The target is the Costars domain-containing protein from Sar.

Target sequence: MQDKINDEIEELKKDIQRLGKKNTLGKFSVPFGQLFDDEKAQQYYEALVGTLKAAKKQGVVDFQGQILLKGQHDKIEIILNQE

Starting nanobody, numbered sequentially along the chain: QVQLVETGGGLVQAGGSLRLSCAASGSTSSIKVMGWFRQAPGKEREFVATIAMSGGSTYYADSVKGRFTISRDNGKNMVYLQMHSLKPEDTAIYYCAALLNRLRATDEYWDYWGQGTQVTVSS

Modelled complex:
């Protein structure tokens, strides 16, 4: 449901700030693998990658590439553009 | 190709001021972010300040916040670091750097670097 995805995107902002740190541009950033493996995130998000893709389409986050696979893409940085 | 040349380094007394300049040449339209880093003898290179080429937003390391100001000229080919209230701990080689992809800023990977300019702050 769209309302659930939007609620997850708002919570994603908080989780990236909780788990991540500011990069040299002053934006909160967290590796995908760290976000995926977080215990709270595992309990909260139904499909984290789907939420991340929706957040990217809305300009809330950015990350390189179109696919996030656990293991292969653990080091891809999830950058928070809108707090 | 991008070339970066720093100028303006020198010897200054503690409490003094200095302005560093970085001239960018070559394919400068591809640059998304310009920044300053520094490396003191025996220490790792550390981030100092950044400025986004679009929008002009800035970010500073905590150790220099309130004392240093990064800025750029209208042509976007010059970036400056205005340093005030200098301390002996600011003694370092200061490097200008350019970044073509904002998504890589988190690992201190930067695409182009200048040769550096020495800043020495005496007590």
């Amino acid at each position: 449901m769209q309302d659930k995805i939007n609620d997850e995107i708002e919570e994603l902002k908080k989780d990236i700030q909780r788990l991540g740190k500011k990069n040299t541009l002053g934006k909160f950033s967290v590796p995908f693998g760290q976000l995926f493996d977080d215990e709270k995130a595992q309990q909260y998000y139904e499909a984290l990658v789907g939420t991340l893709k929706a957040a990217k389409k809305q300009g809330v986050v950015d990350f390189q590439g179109q696919i996030l696979l656990k293991g292969q893409h653990d080091k891809i940085e999830i950058i928070l553009n809108q707090e | 190709q991008v070339q970066l040349v720093e100028t303006g380094g020198g010897l200054v007394q503690a409490g003094g001021s200095l302005r560093l300049s970085c001239a960018a040449s070559g394919s400068t339209s591809s640059i998304k972010v310009m920044g300053w880093f520094r490396q003191a003898p025996g220490k790792e290179r550390e981030f100092v300040a950044t400025i986004a080429m679009s929008g002009g937003s800035t970010y500073y390391a905590d150790s220099v916040k309130g004392r240093f100001t990064i800025s750029r000229d209208n042509g976007k080919n010059m970036v400056y670091l205005q340093m005030h209230s200098l301390k002996p701990e600011d003694t370092a080689i200061y490097y200008c750097a350019a970044l073509l992809n904002r998504l890589r800023a988190t690992d201190e990977y930067w695409d182009y670097w200048g040769q550096g300019t020495q800043v020495t702050v005496s007590s």

Every structure and every shift in binding described here is a computed prediction, not a measurement.

## Mutant 1

Problem: Is V33->I/Y59->F/R102->I/L103->I worth synthesizing if the goal is tighter binding?

Solution: No, it is predicted to bind worse. In the starting nanobody, V33 (CDR1) and R102 (CDR3) rest against target L25. Y59 (CDR2) covers target T24, L25 and G26, while L103 (CDR3) meets target D62, F63, Q64 and I79. The changes look conservative apart from R102->I, yet the mutant has no reliable docked structure, and we cannot single out a cause.

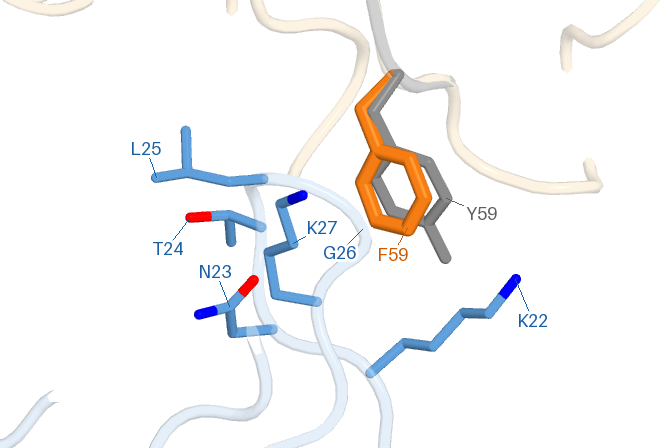
Y59->F is overlaid on the parent's pose near target K22 to K27, with the old side chain gray, the new one orange and target residues blue. These views use one predicted model apiece and draw its polar contacts as dashes; only those that persist from model to model count as bonds in the text.

## Mutant 2

Problem: Should V33->P go into the affinity-maturation round?

Solution: No, it is predicted to undermine binding. Valine gives CDR1 a hydrophobic contact with target L25, and with proline the model cannot settle on a complex. Proline removes a backbone NH and restricts the chain, which may disturb the surface that receives L25.

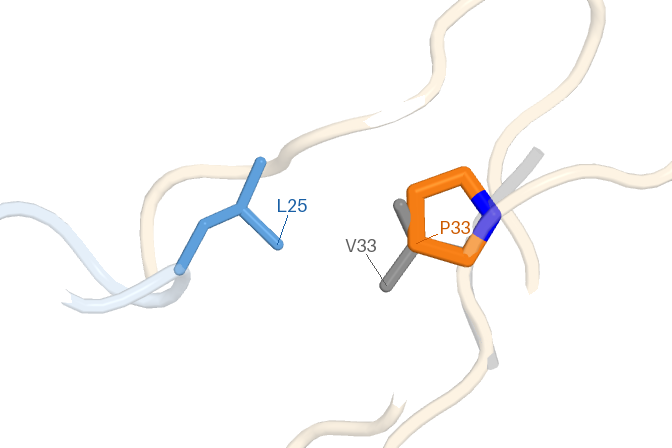
V33->P is overlaid on the parent's pose beside target L25.

## Mutant 3

Problem: How does A105->L fare against the target compared with the parent sequence?

Solution: It fares worse in the prediction. A105, in CDR3, hydrogen-bonds through its backbone to target T24 and nestles against L25. The leucine mutant cannot be placed with confidence. A backbone this close to the target plausibly leaves little room for a larger side chain.

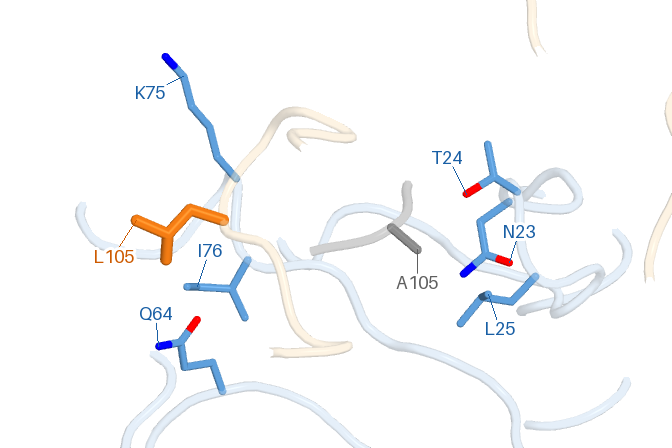
A105->L is overlaid on the parent's pose near target N23, T24, L25 and Q64.

## Mutant 4

Problem: Is T50->N predicted to bind the target more strongly?

Solution: No, it is expected to bind more weakly. T50, in CDR2, both presses against target T24 and hydrogen-bonds to its backbone. Asparagine can also form hydrogen bonds, but it yields no dependable pose. The likely lesson is that polarity is insufficient: threonine's short reach and methyl group may matter too.

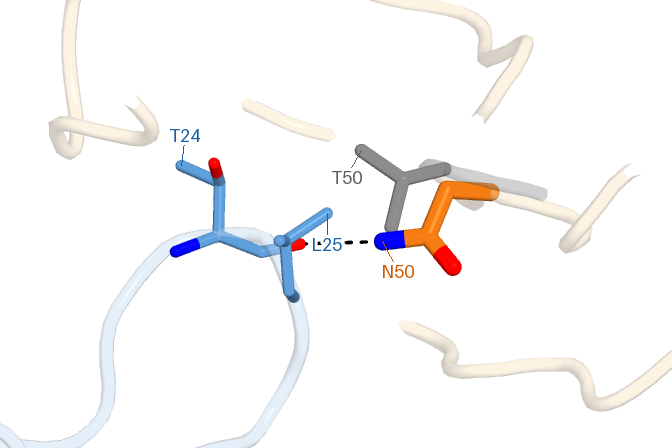
T50->N is shown with target T24 and L25.

## Mutant 5

Problem: Does T50->A/Y59->R/T106->I/W110->R improve binding to the target?

Solution: No, predicted binding gets worse. The mutant gives up the T50 hydroxyl and the Y59 ring, both at target T24. In CDR3, it also replaces T106, which lies against target N23 and E77, and W110, which just grazes T24. No trustworthy complex emerges, and the four effects cannot be separated.

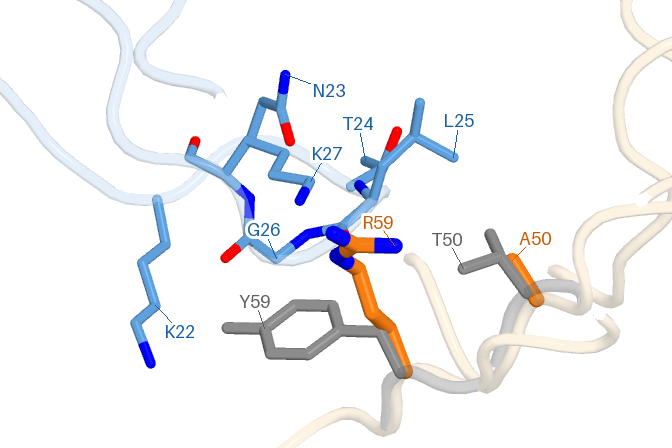
Y59->R and T50->A are overlaid on the parent's pose near target K22 to K27.

## Mutant 6

Problem: Does binding survive D107->E intact?

Solution: Yes, and it is predicted to improve. D107, in CDR3, has no consistent contact with the target. Glutamate keeps the negative charge and reaches one carbon farther, just brushing target T24. So faint a contact does not fully explain the gain. This mutant becomes the parent sequence.

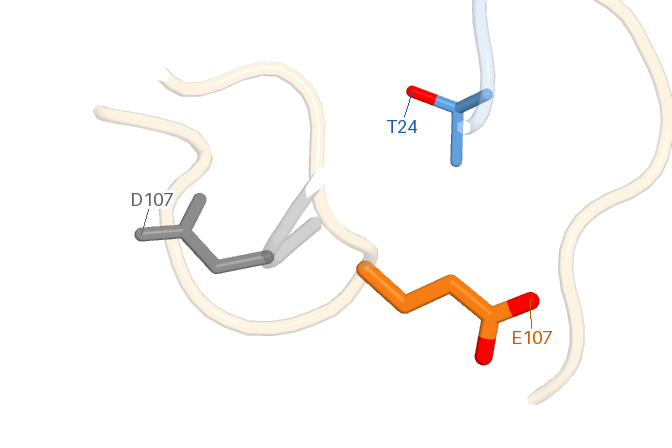
D107->E is shown with target T24.

## Mutant 7

Problem: Is W110->Y worth making in pursuit of tighter binding?

Solution: Yes, the prediction suggests it is. In the current parent sequence, W110 of CDR3 hydrogen-bonds to target T24. Tyrosine also makes a hydrogen bond there and adds close packing against the same residue. Its smaller ring may simply fit better beside the threonine. Y110 joins E107 in the parent sequence.

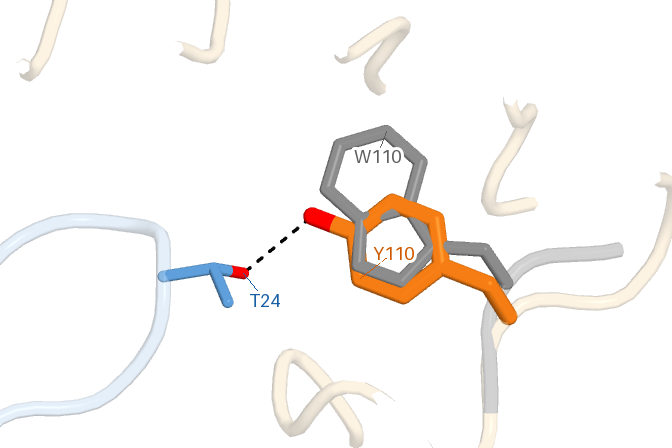
W110->Y is shown with target T24.

## Mutant 8

Problem: Does V33->I/T50->Y/L103->M/A105->S belong in the affinity-maturation round?

Solution: No, it is predicted to undermine binding severely. In the parent sequence, V33, T50 and A105 surround target T24 and L25, and L103 covers the patch around target F63. The mutant has no credible pose. All three side chains around T24 and L25 grow, so crowding is a reasonable guess, though no one change can be blamed.

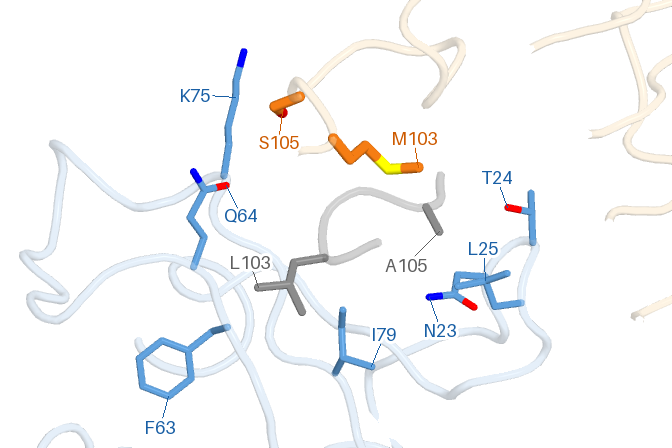
L103->M and A105->S are overlaid on the parent's pose near target T24, L25, F63, Q64 and I79.

## Mutant 9

Problem: How does Y59->E/R104->K/Y109->K/Y110->G compare with the parent sequence?

Solution: Its predicted binding is far worse. R104 and Y109, both in CDR3, only skim the target, the former at Q64 and the latter at K75 and E77. Y59 and Y110, however, both lie against target T24. Losing those two rings may be why no convincing complex forms, but they are not tested alone here.

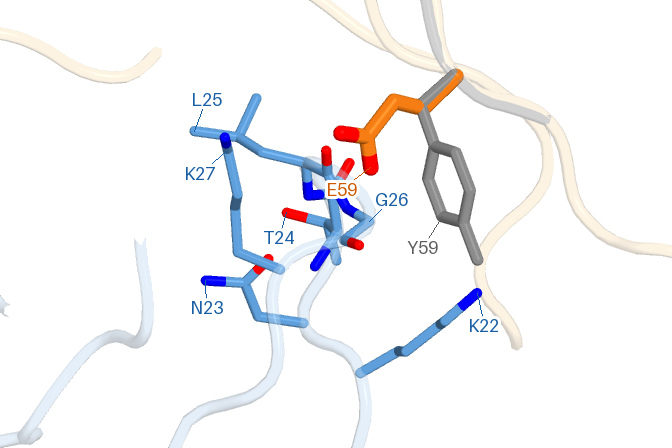
Y59->E is overlaid on the parent's pose near target K22 to K27.

## Mutant 10

Problem: Is A52->R expected to bind more strongly?

Solution: No, it is predicted to bind much more weakly. A52, in CDR2, makes no persistent target contact, so lost contacts cannot explain why the arginine mutant lacks a reliable pose. A long, charged side chain may intrude on the neighboring site for target L25.

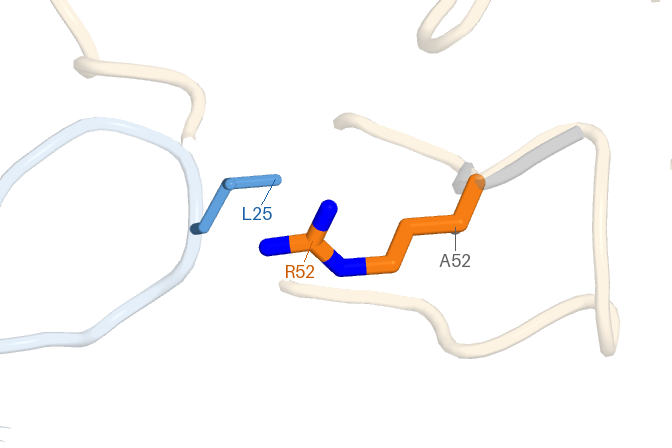
A52->R is overlaid on the parent's pose beside target L25.

## Mutant 11

Problem: Does M34->V/G55->D/R102->L/Y109->G improve binding?

Solution: Yes, according to the prediction. Positions 34 (CDR1) and 55 (CDR2) have no steady target contact before or after. R102 lies against target L25, whereas L102 only brushes L25 and I79, and G109 loses the tyrosine's faint contacts. Leucine may suit those hydrophobic neighbors better than a charge, but the contacts do not explain the gain, and the credit belongs to the set. All four changes enter the parent sequence.

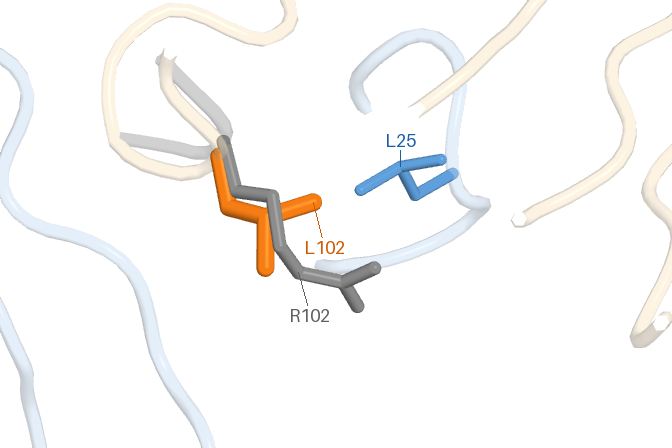
R102->L is shown with target L25.

## Mutant 12

Problem: Does binding come through Y59->A intact?

Solution: No, it is predicted to weaken. The CDR2 tyrosine spans target T24, L25 and G26, while alanine reaches only L25. The complex still forms in the model, so we can see what is lost: the ring's broad coverage of this turn, which probably accounts for the drop.

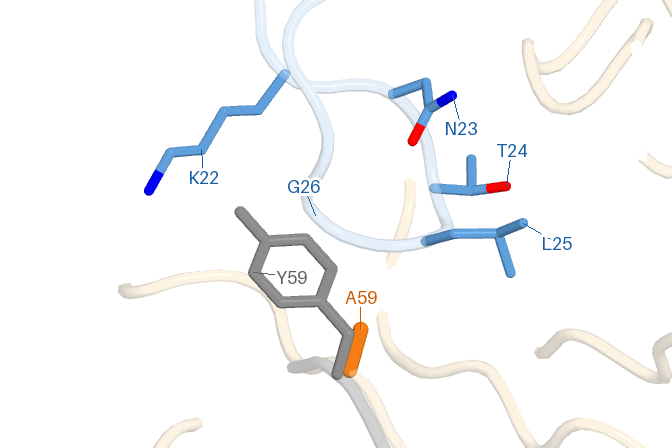
Y59->A is shown with target K22 to G26.

## Mutant 13

Problem: Is L102->Y/R104->K/A105->P/E107->D worth synthesizing for tighter binding?

Solution: No, it is expected to bind far worse. Y102, K104 and D107 keep the same light contacts as their predecessors. P105 retains the backbone hydrogen bonding to target T24 and packs against N23 and I79 as well as L25. Yet the nanobody shifts, and its L103 loses contact with target I79. Extra contacts at one position need not help when the whole pose moves. The mutant also reverses the favorable D107->E, so proline cannot take the blame alone.

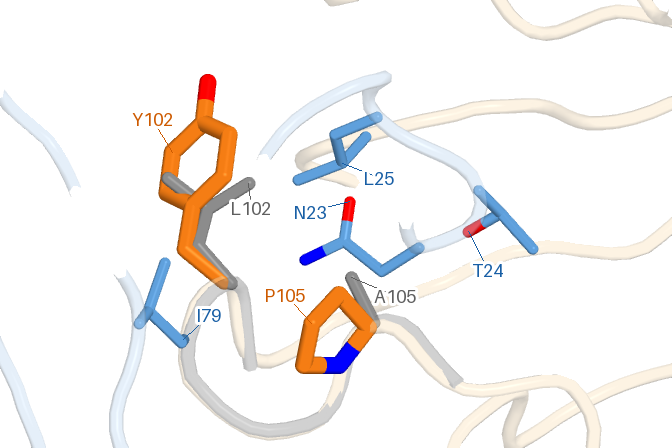
A105->P and L102->Y are shown with target N23, T24, L25 and I79.

## Mutant 14

Problem: Should V33->L/T50->Y/E107->D/Y110->R go forward to affinity maturation?

Solution: No, predicted binding suffers badly, and no pose can be trusted. In the parent sequence, V33 meets target L25, E107 grazes T24, and T50 and Y110 both hydrogen-bond to T24. Replacing both hydrogen-bonding residues at once plausibly dismantles the threonine's site, although the individual effects remain unknown.

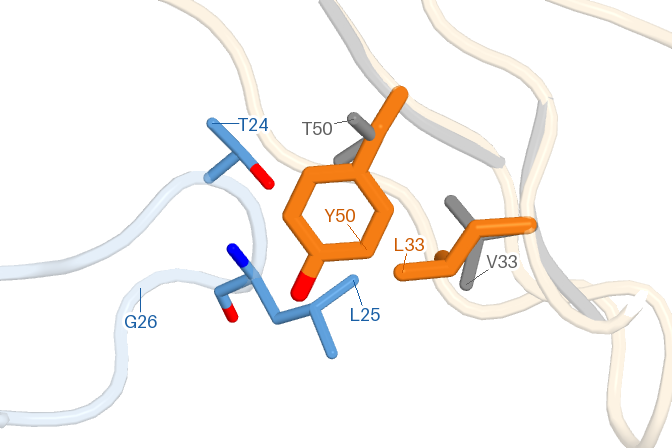
T50->Y and V33->L are overlaid on the parent's pose near target T24, L25 and G26.

## Mutant 15

Problem: How does M53->L fare beside the parent sequence?

Solution: It fares about equally in the prediction. Neither side chain at this CDR2 position holds a contact with the target, so exchanging one hydrophobic residue for another probably leaves the interface alone. The parent sequence keeps M53.

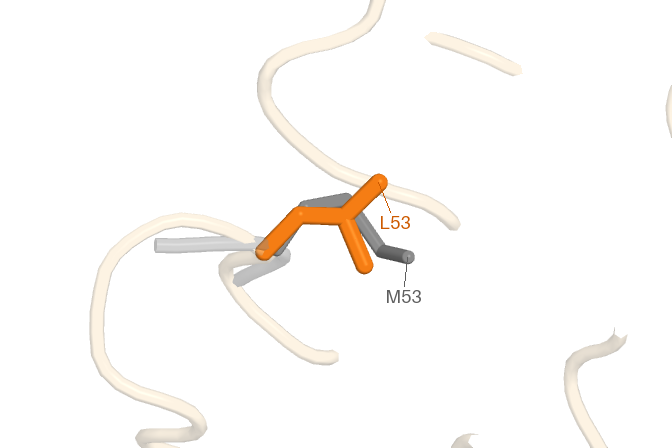
M53->L is shown, with no target residue close enough to draw.

## Mutant 16

Problem: Is A105->T predicted to bind more strongly?

Solution: No, it is predicted to bind far more weakly. A105 sits against target L25 with its backbone bonded to T24, and the threonine mutant cannot be docked with confidence. Polar threonine and nonpolar leucine both do worse as single changes, which points to size rather than polarity as the constraint.

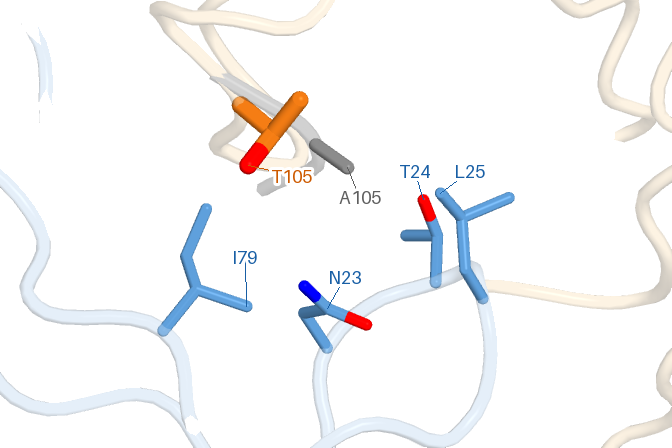
A105->T is overlaid on the parent's pose near target N23, T24, L25 and I79.

## What the target wants

The best design is mutant 11, which carries M34->V/G55->D/R102->L/D107->E/Y109->G/W110->Y. It has a confidently modelled interface and is predicted to bind far better than the starting nanobody.

Final sequence: QVQLVETGGGLVQAGGSLRLSCAASGSTSSIKVVGWFRQAPGKEREFVATIAMSDGSTYYADSVKGRFTISRDNGKNMVYLQMHSLKPEDTAIYYCAALLNLLRATEEGYDYWGQGTQVTVSS

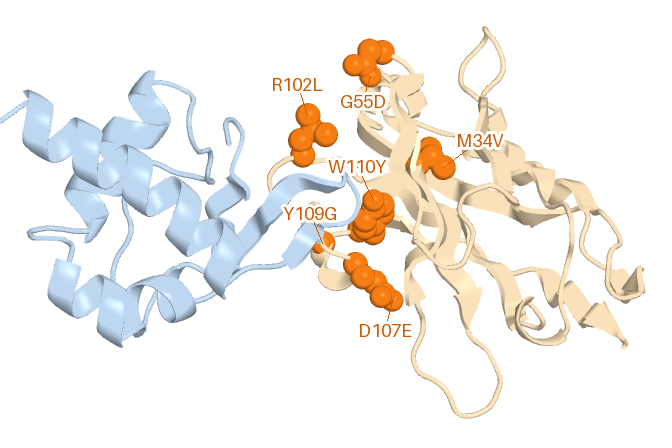
The final complex shows the target in pale blue, the binder in pale orange and the side chains that differ from the start as orange spheres.

The predictions favor a close fit around the target's T24 and L25 loop. On the binder, this means threonine at 50 and tyrosine at 110 to hydrogen-bond and pack against T24, supported by framework F37 and F47. It also means valine at 33 against L25, a broad tyrosine ring at 59, and a small alanine at 105, whose backbone bonds to T24. At the edge, glutamate is preferred to aspartate at 107.

CDR3 supplies a second patch: L103 lies against target D62, F63, Q64 and I79, N101 hydrogen-bonds to Q64, and T106 meets E77. None is changed alone, so their side-chain preferences are less certain.

The predictions argue against larger residues at binder position 105, arginine at 52, proline at 33, replacing T50, and stripping the ring from 59. The modelled gains come from refining the surroundings of T24 and L25 while keeping V33, T50, Y59 and A105 in place.